# Side-chain changes in a minibinder against a Bacillales oxidoreductase

The target is an oxidoreductase from Bacillales, or possibly one domain of it. The site consists mainly of loops, with adjoining strands, and combines exposed acidic and aromatic side chains. The binder is a helical protein of 68 residues. All structures and binding effects described here, however plausible, come from computation and not from measurement.

Target sequence: MKTINDLQTRLSSRFDESDPDQDGNKNTKFADFIIDGRSLYQMLKKHDMVPALGWGSEENQRQMIDYFLLKKQHEYMYSRYPILVCPWCGDEECGFISVRIEREDDFVIWKDFRKEPDNQCIHLGPYYFKWDKYEKAINDTFGTAGIQ

Starting binder: MSLIEEIAAELVQSYPEKYREGLFKLNVNYVRRKAERRGIDPNDEEAVRALSERHFKQVGPLYVRYNQ

Predicted starting complex, target first:
Amino acid sequence: MKTINDLQTRLSSRFDESDPDQDGNKNTKFADFIIDGRSLYQMLKKHDMVPALGWGSEENQRQMIDYFLLKKQHEYMYSRYPILVCPWCGDEECGFISVRIEREDDFVIWKDFRKEPDNQCIHLGPYYFKWDKYEKAINDTFGTAGIQ
Amino acid sequence: MSLIEEIAAELVQSYPEKYREGLFKLNVNYVRRKAERRGIDPNDEEAVRALSERHFKQVGPLYVRYNQ
């Protein structure tokens, strides 16, 4: 019997507020994914990547939301989407963590996390979210860290 | 044909024919977008080639993996 996971999204940052940017390092802010009370960013912090939602241009933020709500397939990964990305460029060309996202009736499933392009398996999930709450959490990311 | 397209057409030849059209299109779109955002002259051959090569190196293996 599968367990239903809780998803919330909230503003977070790469660096602690008390630790100013070092040597020009970008303190990217983003919409973190909080799964069952645990930050996905913190769980994967060793990879030095940030959640892909809640920051960047309006066009990019809308595209990422459409991906996570399954309104649009990825151009070459189809049902697999970048979930953590480079904190500078905000896209998949600098290495990223991908996840497969599928919908079954009232549920959406996050599974098969991988570090790309190495194709390294990341042992997280699968996570099962109720669609209604998931949809709200994803839509709420728009503008969380500003619109550039 | 633009310089961006010429370089993409050259570099995509290293891939099997079945992937060339898709990879070419992805590369051209990426390089145009990056050059515009970074203020890179789209006629600067060295800069355009560097962007194109980086994209093929990163995306090419992924494209082959997910479009077999």

Initially, binder Leu26, Val59, Leu62 and Tyr63 gather around target Tyr76. Binder Tyr30, Lys34 and Gln58 meet the target's acidic loop, Asp91 to Glu93, while binder Arg65, Tyr66 and Asn67 reach target Tyr78, Arg80 and Glu116, among others. Every change is made to the binder and judged against the baseline, the best design so far.

## 1. Positions 26, 58 and 65

Changing Leu26 to Met, Gln58 to Leu and Arg65 to Tyr is predicted to weaken binding greatly. In helix 2, Met26 keeps target Tyr76 but loses Glu75. In helix 3, Leu58 cannot hydrogen-bond to the target's Glu92 backbone, and Tyr65 gives up the salt bridge to target Glu116. These lost polar interactions probably contribute.

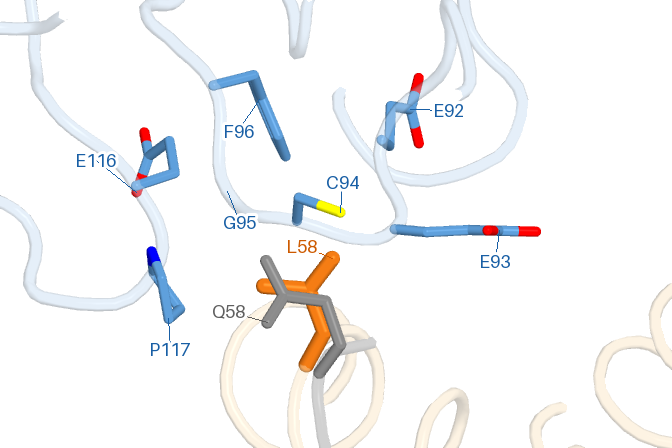
Gln58 to Leu near Glu92, Glu93 and Pro117, with the old side chain gray, the new one orange and target residues blue. These views use one predicted model apiece and draw its polar contacts as dashes; the description keeps to bonds found in a majority of the models.

## 2. Positions 58 and 62

With Gln58 to Phe and Leu62 to Ala, the design comes out ahead in the prediction and becomes the baseline. Phe58 trades a backbone hydrogen bond for contact with target Cys94 and Gly95, while Ala62 surrenders most of leucine's contacts. Binder Arg37, Pro61 and Arg65 gain interactions with target Glu59, Pro117 and Asn119, respectively. The smaller residue may let helix 3 settle differently, but neither change is isolated.

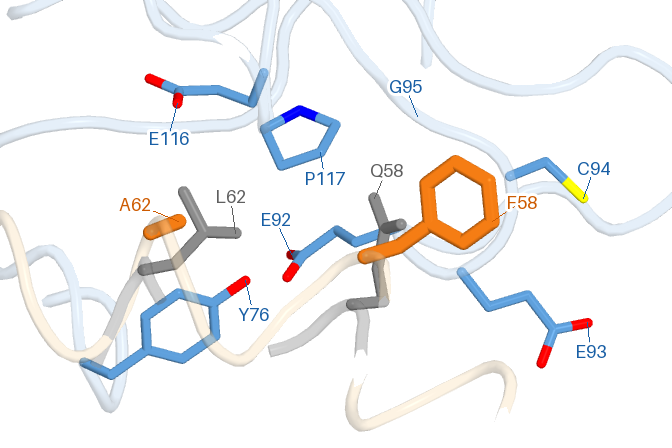
Gln58 to Phe and Leu62 to Ala, with target Tyr76, Cys94, Gly95 and Pro117.

## 3. Positions 26 and 37

Leu26 to Phe with Arg37 to Leu is predicted to be deleterious. Phe26 touches target Glu75 and Tyr76 just as leucine does. Leu37, in helix 2, cannot maintain the salt bridge to target Glu59, which is the more visible cost.

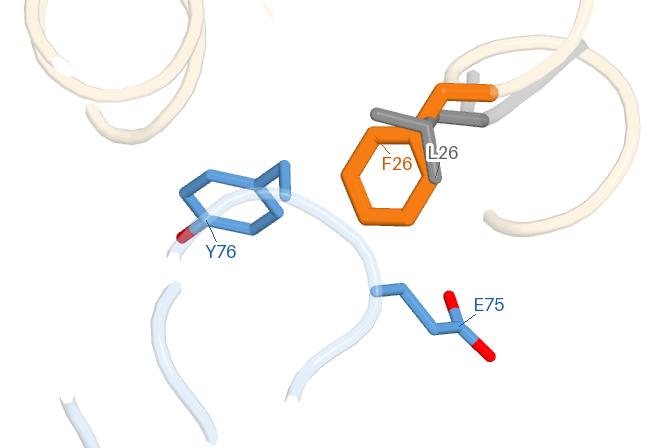
Leu26 to Phe beside target Glu75 and Tyr76.

## 4. Positions 54, 65 and 67

A design carrying Arg54 to Tyr, Arg65 to His and Asn67 to Leu is far less likely to bind, by the model. It cannot be placed reliably on the target. In the baseline, Arg54 hydrogen-bonds to the target's Glu93 backbone, Arg65 pairs with Glu116, and Asn67 hydrogen-bonds to Tyr76 and Tyr78. Removing so much polar anchoring could explain the result.

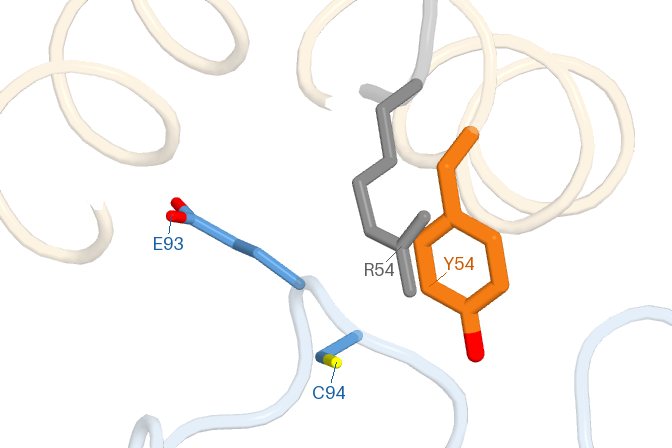
Arg54 to Tyr near target Glu93 and Cys94.

## 5. Positions 55 and 58

His55 to Tyr and Phe58 to Asn together are predicted to strengthen binding, and both are carried forward. Tyr55 grazes target Tyr76 and Glu93, where histidine makes no lasting contact. Asn58 loses target Pro117 but hydrogen-bonds to the Glu93 backbone, suggesting that a compact polar group suits this loop.

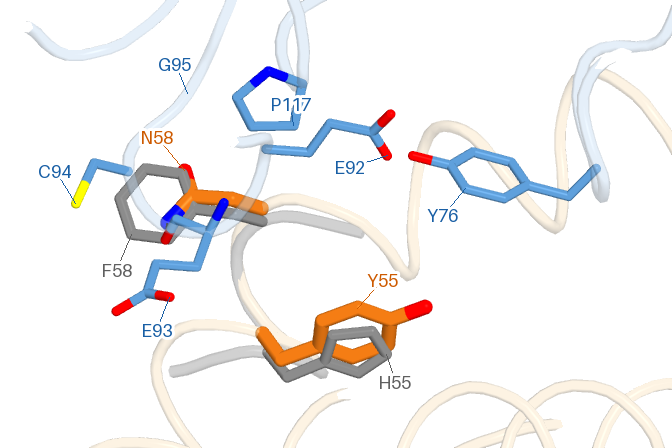
Phe58 to Asn and His55 to Tyr, with target Tyr76, Glu93, Cys94 and Gly95.

## 6. Positions 26, 63 and 66

Combining Leu26 to Val, Tyr63 to Glu and Tyr66 to Gln leaves the design far behind in the prediction, with its placement uncertain. The changes reduce the hydrophobic surface available to target Tyr76 and remove the ring that lies against Met77, Arg80 and Glu116. Any of them could be responsible.

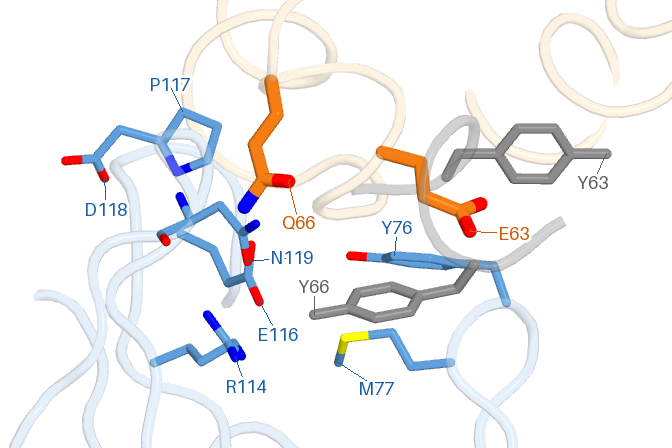
Tyr66 to Gln and Tyr63 to Glu, laid onto the earlier design's pose near target Tyr76, Met77 and Glu116.

## 7. Positions 26 and 30

The model rates Leu26 to Ile with Tyr30 to Glu as less likely to bind. Ile26 preserves leucine's contacts. Tyr30, in helix 2, rests against target Asp91 and hydrogen-bonds to Glu93, whereas glutamate puts negative charge near target Glu75 and Asp91. Repulsion is a likely cost, despite a new salt bridge from binder Lys34 to Glu93.

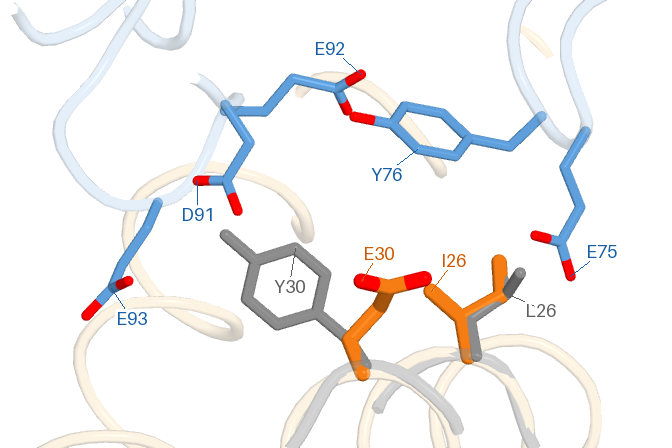
Leu26 to Ile and Tyr30 to Glu, with target Glu75, Tyr76, Asp91 and Glu93.

## 8. Positions 58 and 59

Asn58 to Trp with Val59 to Phe is predicted to be strongly deleterious. Trp58 reaches target Pro117 but forfeits the backbone hydrogen bond, and Phe59 leaves target Tyr76 for the acidic loop. Binder Tyr30 no longer lies against that loop either, as though the added bulk displaces it.

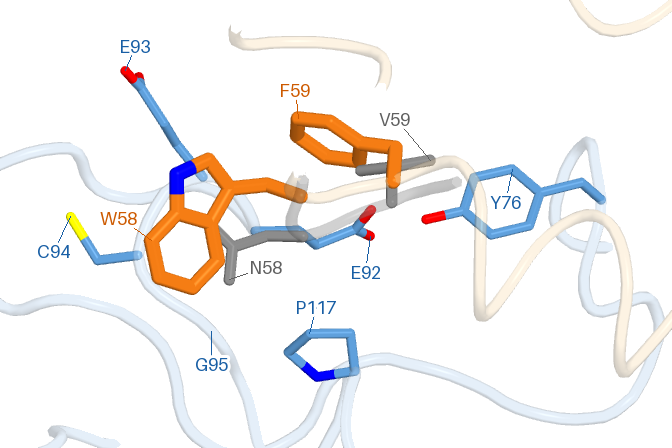
Asn58 to Trp and Val59 to Phe, with target Tyr76, Glu92, Glu93 and Pro117.

## 9. Positions 26, 38 and 66

Together, Leu26 to Phe, Arg38 to His and Tyr66 to Phe are predicted to weaken binding sharply. No dependable arrangement emerges. Histidine is a poor substitute in Arg38's salt bridge with target Glu93, and Phe66 lacks the hydroxyl available for hydrogen bonds to target Arg80 and Glu116. Both losses may matter.

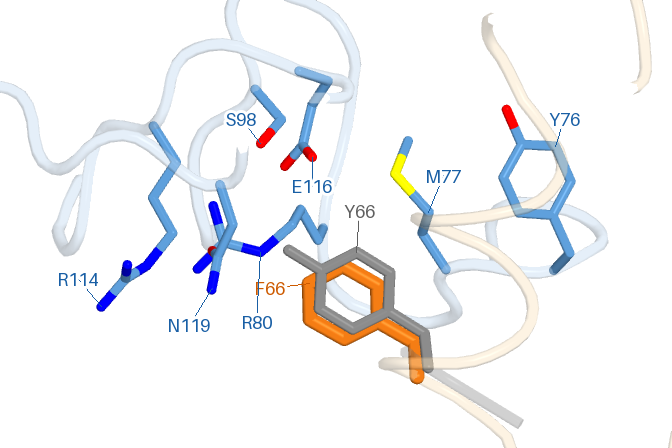
Tyr66 to Phe among target Met77, Arg80 and Glu116.

## 10. Positions 33 and 59

Arg33 to Lys with Val59 to Ala comes out behind in the prediction. Neither residue at 33 engages the target consistently here. Ala59 only brushes target Tyr76 and Glu92, which valine contacts fully. Lost packing is the simplest reading, although binder Tyr30 and Lys34 gain polar interactions.

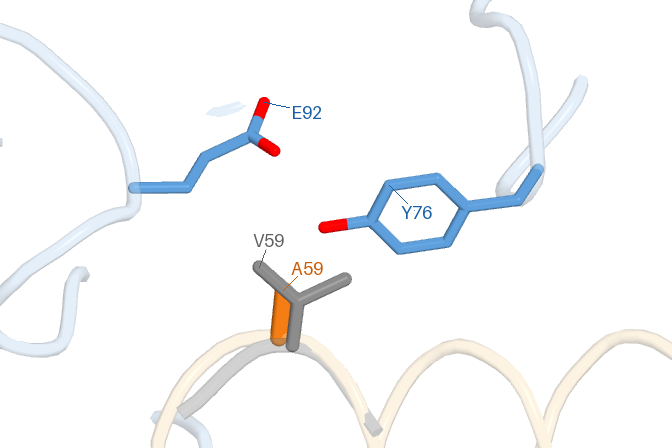
Val59 to Ala near target Tyr76 and Glu92.

## 11. Positions 51 and 58

With Leu51 to Tyr and Asn58 to Trp, binding is much less likely, by the model. Tyr51 loses leucine's faint contact with target Glu93. Trp58 again sacrifices the backbone hydrogen bond, and binder Arg38 loses its salt bridge to Glu93. Phenylalanine is accommodated in design 2, so the problem may be tryptophan's greater size.

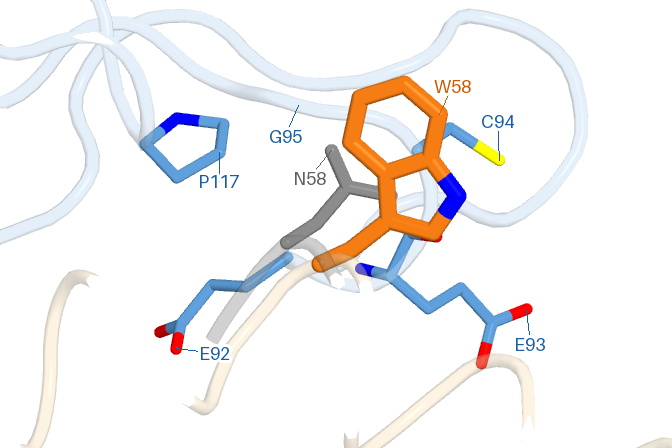
Asn58 to Trp beside target Glu93, Cys94, Gly95 and Pro117.

## 12. Positions 6, 58 and 64

Glu6 to Gln, Asn58 to Ser and Val64 to Ile are jointly predicted to be beneficial, giving a new baseline. Ser58 hydrogen-bonds to the backbone of target Glu92 and Gly95 in place of Glu93, and binder Leu51 now rests against Glu93. The short hydroxyl side chain plausibly fits the loop more closely. Positions 6 and 64 make no persistent target contact but could contribute indirectly.

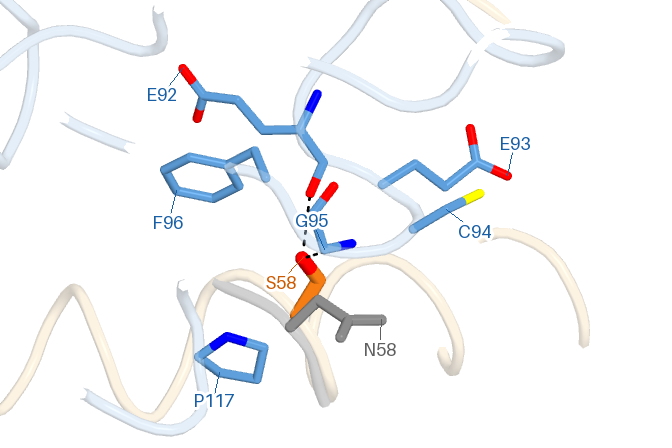
Asn58 to Ser beside target Glu92, Glu93 and Gly95.

## 13. Positions 26 and 59

Changing Leu26 to Ala and Val59 to Glu puts the design far behind in the prediction, without a trustworthy position on the target. Both original side chains contact target Tyr76. The changes probably strip its hydrophobic cover while bringing negative charge toward the acidic loop.

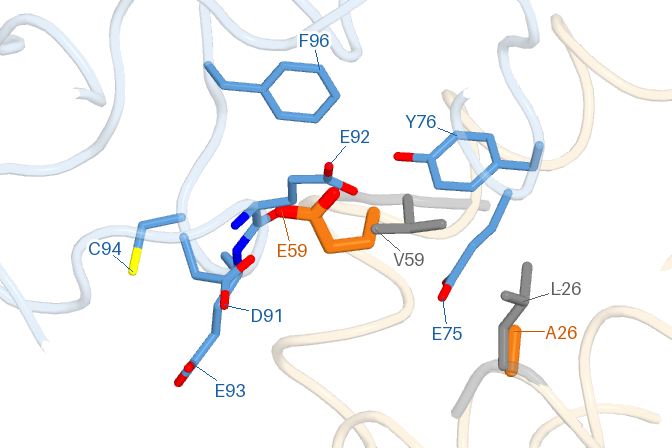
Leu26 to Ala and Val59 to Glu, laid onto the earlier design's pose near target Tyr76 and Glu92.

## 14. Positions 54 and 67

Predicted binding weakens greatly with Arg54 to Lys and Asn67 to Glu. Lys54 keeps its charge but not the salt bridge to target Glu93. Glu67, in the binder's terminal loop, retains target Tyr78 but loses the hydrogen bond to the Tyr76 backbone, plausibly because a carboxylate cannot donate one. Binder Arg33 also loses a salt bridge to target Asp91.

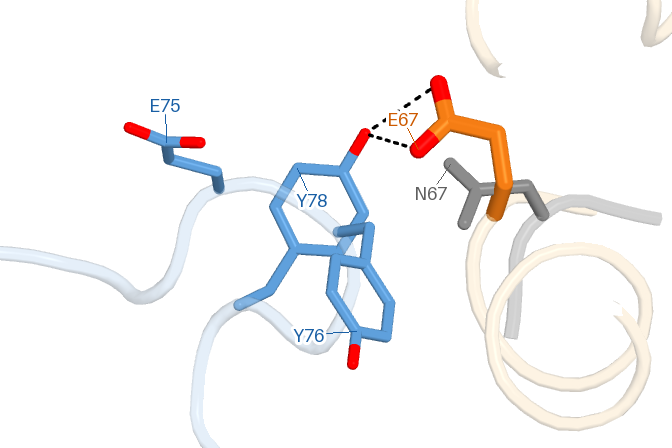
Asn67 to Glu near target Tyr76 and Tyr78.

## 15. Positions 26 and 38

Leu26 to Val with Arg38 to Ile is predicted to be deleterious. The shorter Val26 loses target Tyr76 and scarcely reaches Glu75, while Ile38 abandons the salt bridge to target Glu93. New salt bridges from binder Lys34 and Arg37 to the acidic loop apparently do not compensate.

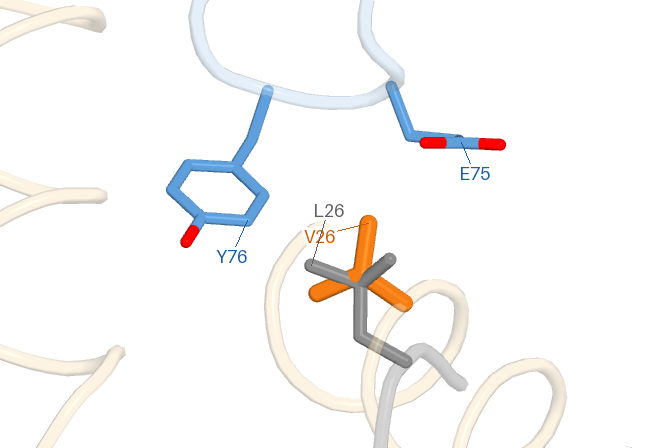
Leu26 to Val near target Glu75 and Tyr76.

## 16. Positions 26 and 66

Leu26 to Lys and Tyr66 to Asp make binding far less likely, by the model. The complex is too uncertain to assign contacts. Lysine would put a charge against target Tyr76, and aspartate would replace an aromatic ring with an acid near target Glu116.

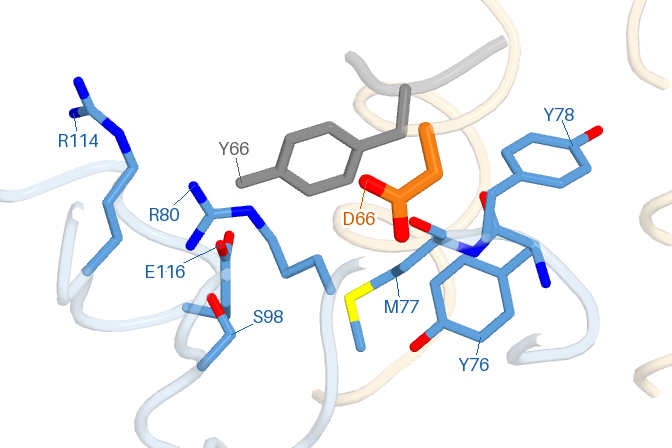
Tyr66 to Asp, laid onto the earlier design's pose near target Met77, Arg80 and Glu116.

## 17. Positions 30 and 64

Tyr30 to Ser with Ile64 to Val is predicted to be strongly deleterious. Ser30 loses tyrosine's hold on target Asp91 and Glu93, and binder Arg33 loses its salt bridge to Asp91. Position 64 stays off the interface, so the missing tyrosine is the likelier cause.

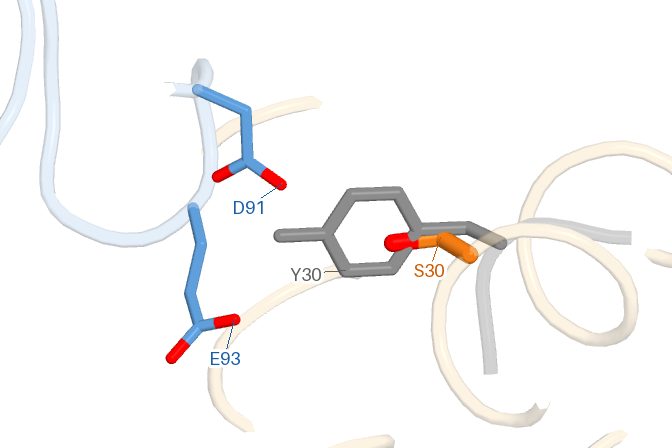
Tyr30 to Ser near target Asp91 and Glu93.

## 18. Positions 54, 65 and 66

The combination of Arg54 to Lys, Arg65 to Ile and Tyr66 to Leu falls far behind in the prediction. Its docking is unresolved. Aliphatic residues at 65 and 66 cannot reproduce the side-chain interactions with target Arg80, Glu116 and Asn119, and Lys54 may again miss the Glu93 salt bridge.

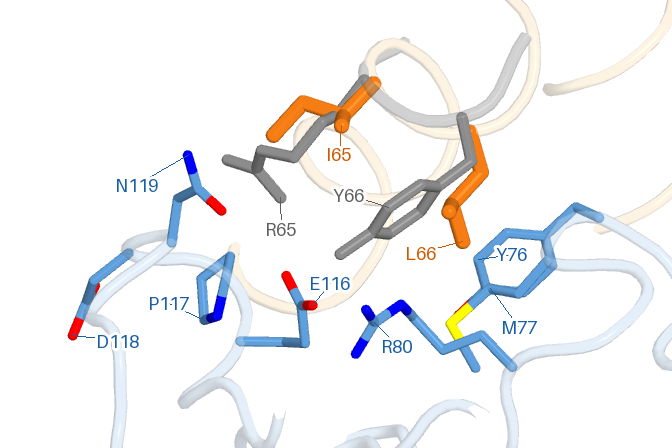
Tyr66 to Leu and Arg65 to Ile, laid onto the earlier design's pose near target Arg80, Glu116 and Asn119.

## What the predictions favor

Design 12 is the best overall, far ahead of the start in the prediction and with a confidently modelled interface. It carries Glu6 to Gln, His55 to Tyr, Gln58 to Ser, Leu62 to Ala and Val64 to Ile.

Final binder: MSLIEQIAAELVQSYPEKYREGLFKLNVNYVRRKAERRGIDPNDEEAVRALSERYFKSVGPAYIRYNQ

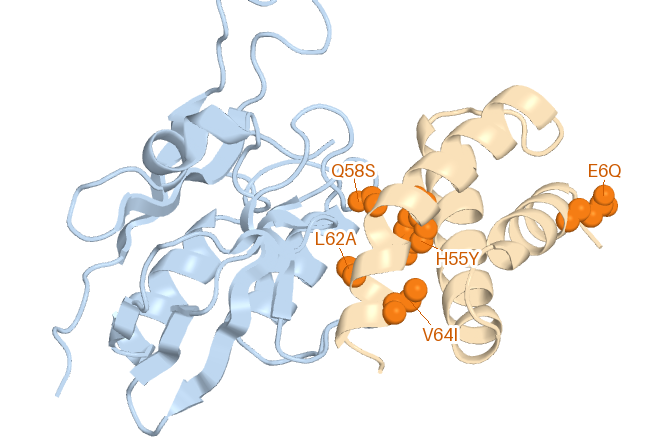
The final complex, with the target pale blue, the binder pale orange and side chains that differ from the start as orange spheres.

Because changes always come in groups, each positional preference is an inference. At the target's acidic loop, the predictions favor binder Tyr30 surrounded by positive charge from Arg33, Lys34, Arg38 and Arg54. Position 58 appears best served by a small polar residue that hydrogen-bonds to the loop's backbone, with alanine sufficing nearby at 62.

Around target Tyr76, they favor hydrophobic cover from binder Leu26, Val59 and Tyr63. Toward the binder's C-terminus, they favor Arg65 for target Glu116 and Asn119, Tyr66 for Arg80 and Glu116, and Asn67 for Tyr78 and the Tyr76 backbone.

The predictions argue against acidic residues at binder positions 30, 59, 63, 66 and 67, tryptophan at 58, smaller side chains at 26, 30 and 59, and replacing the arginines that pair with the target's carboxylates.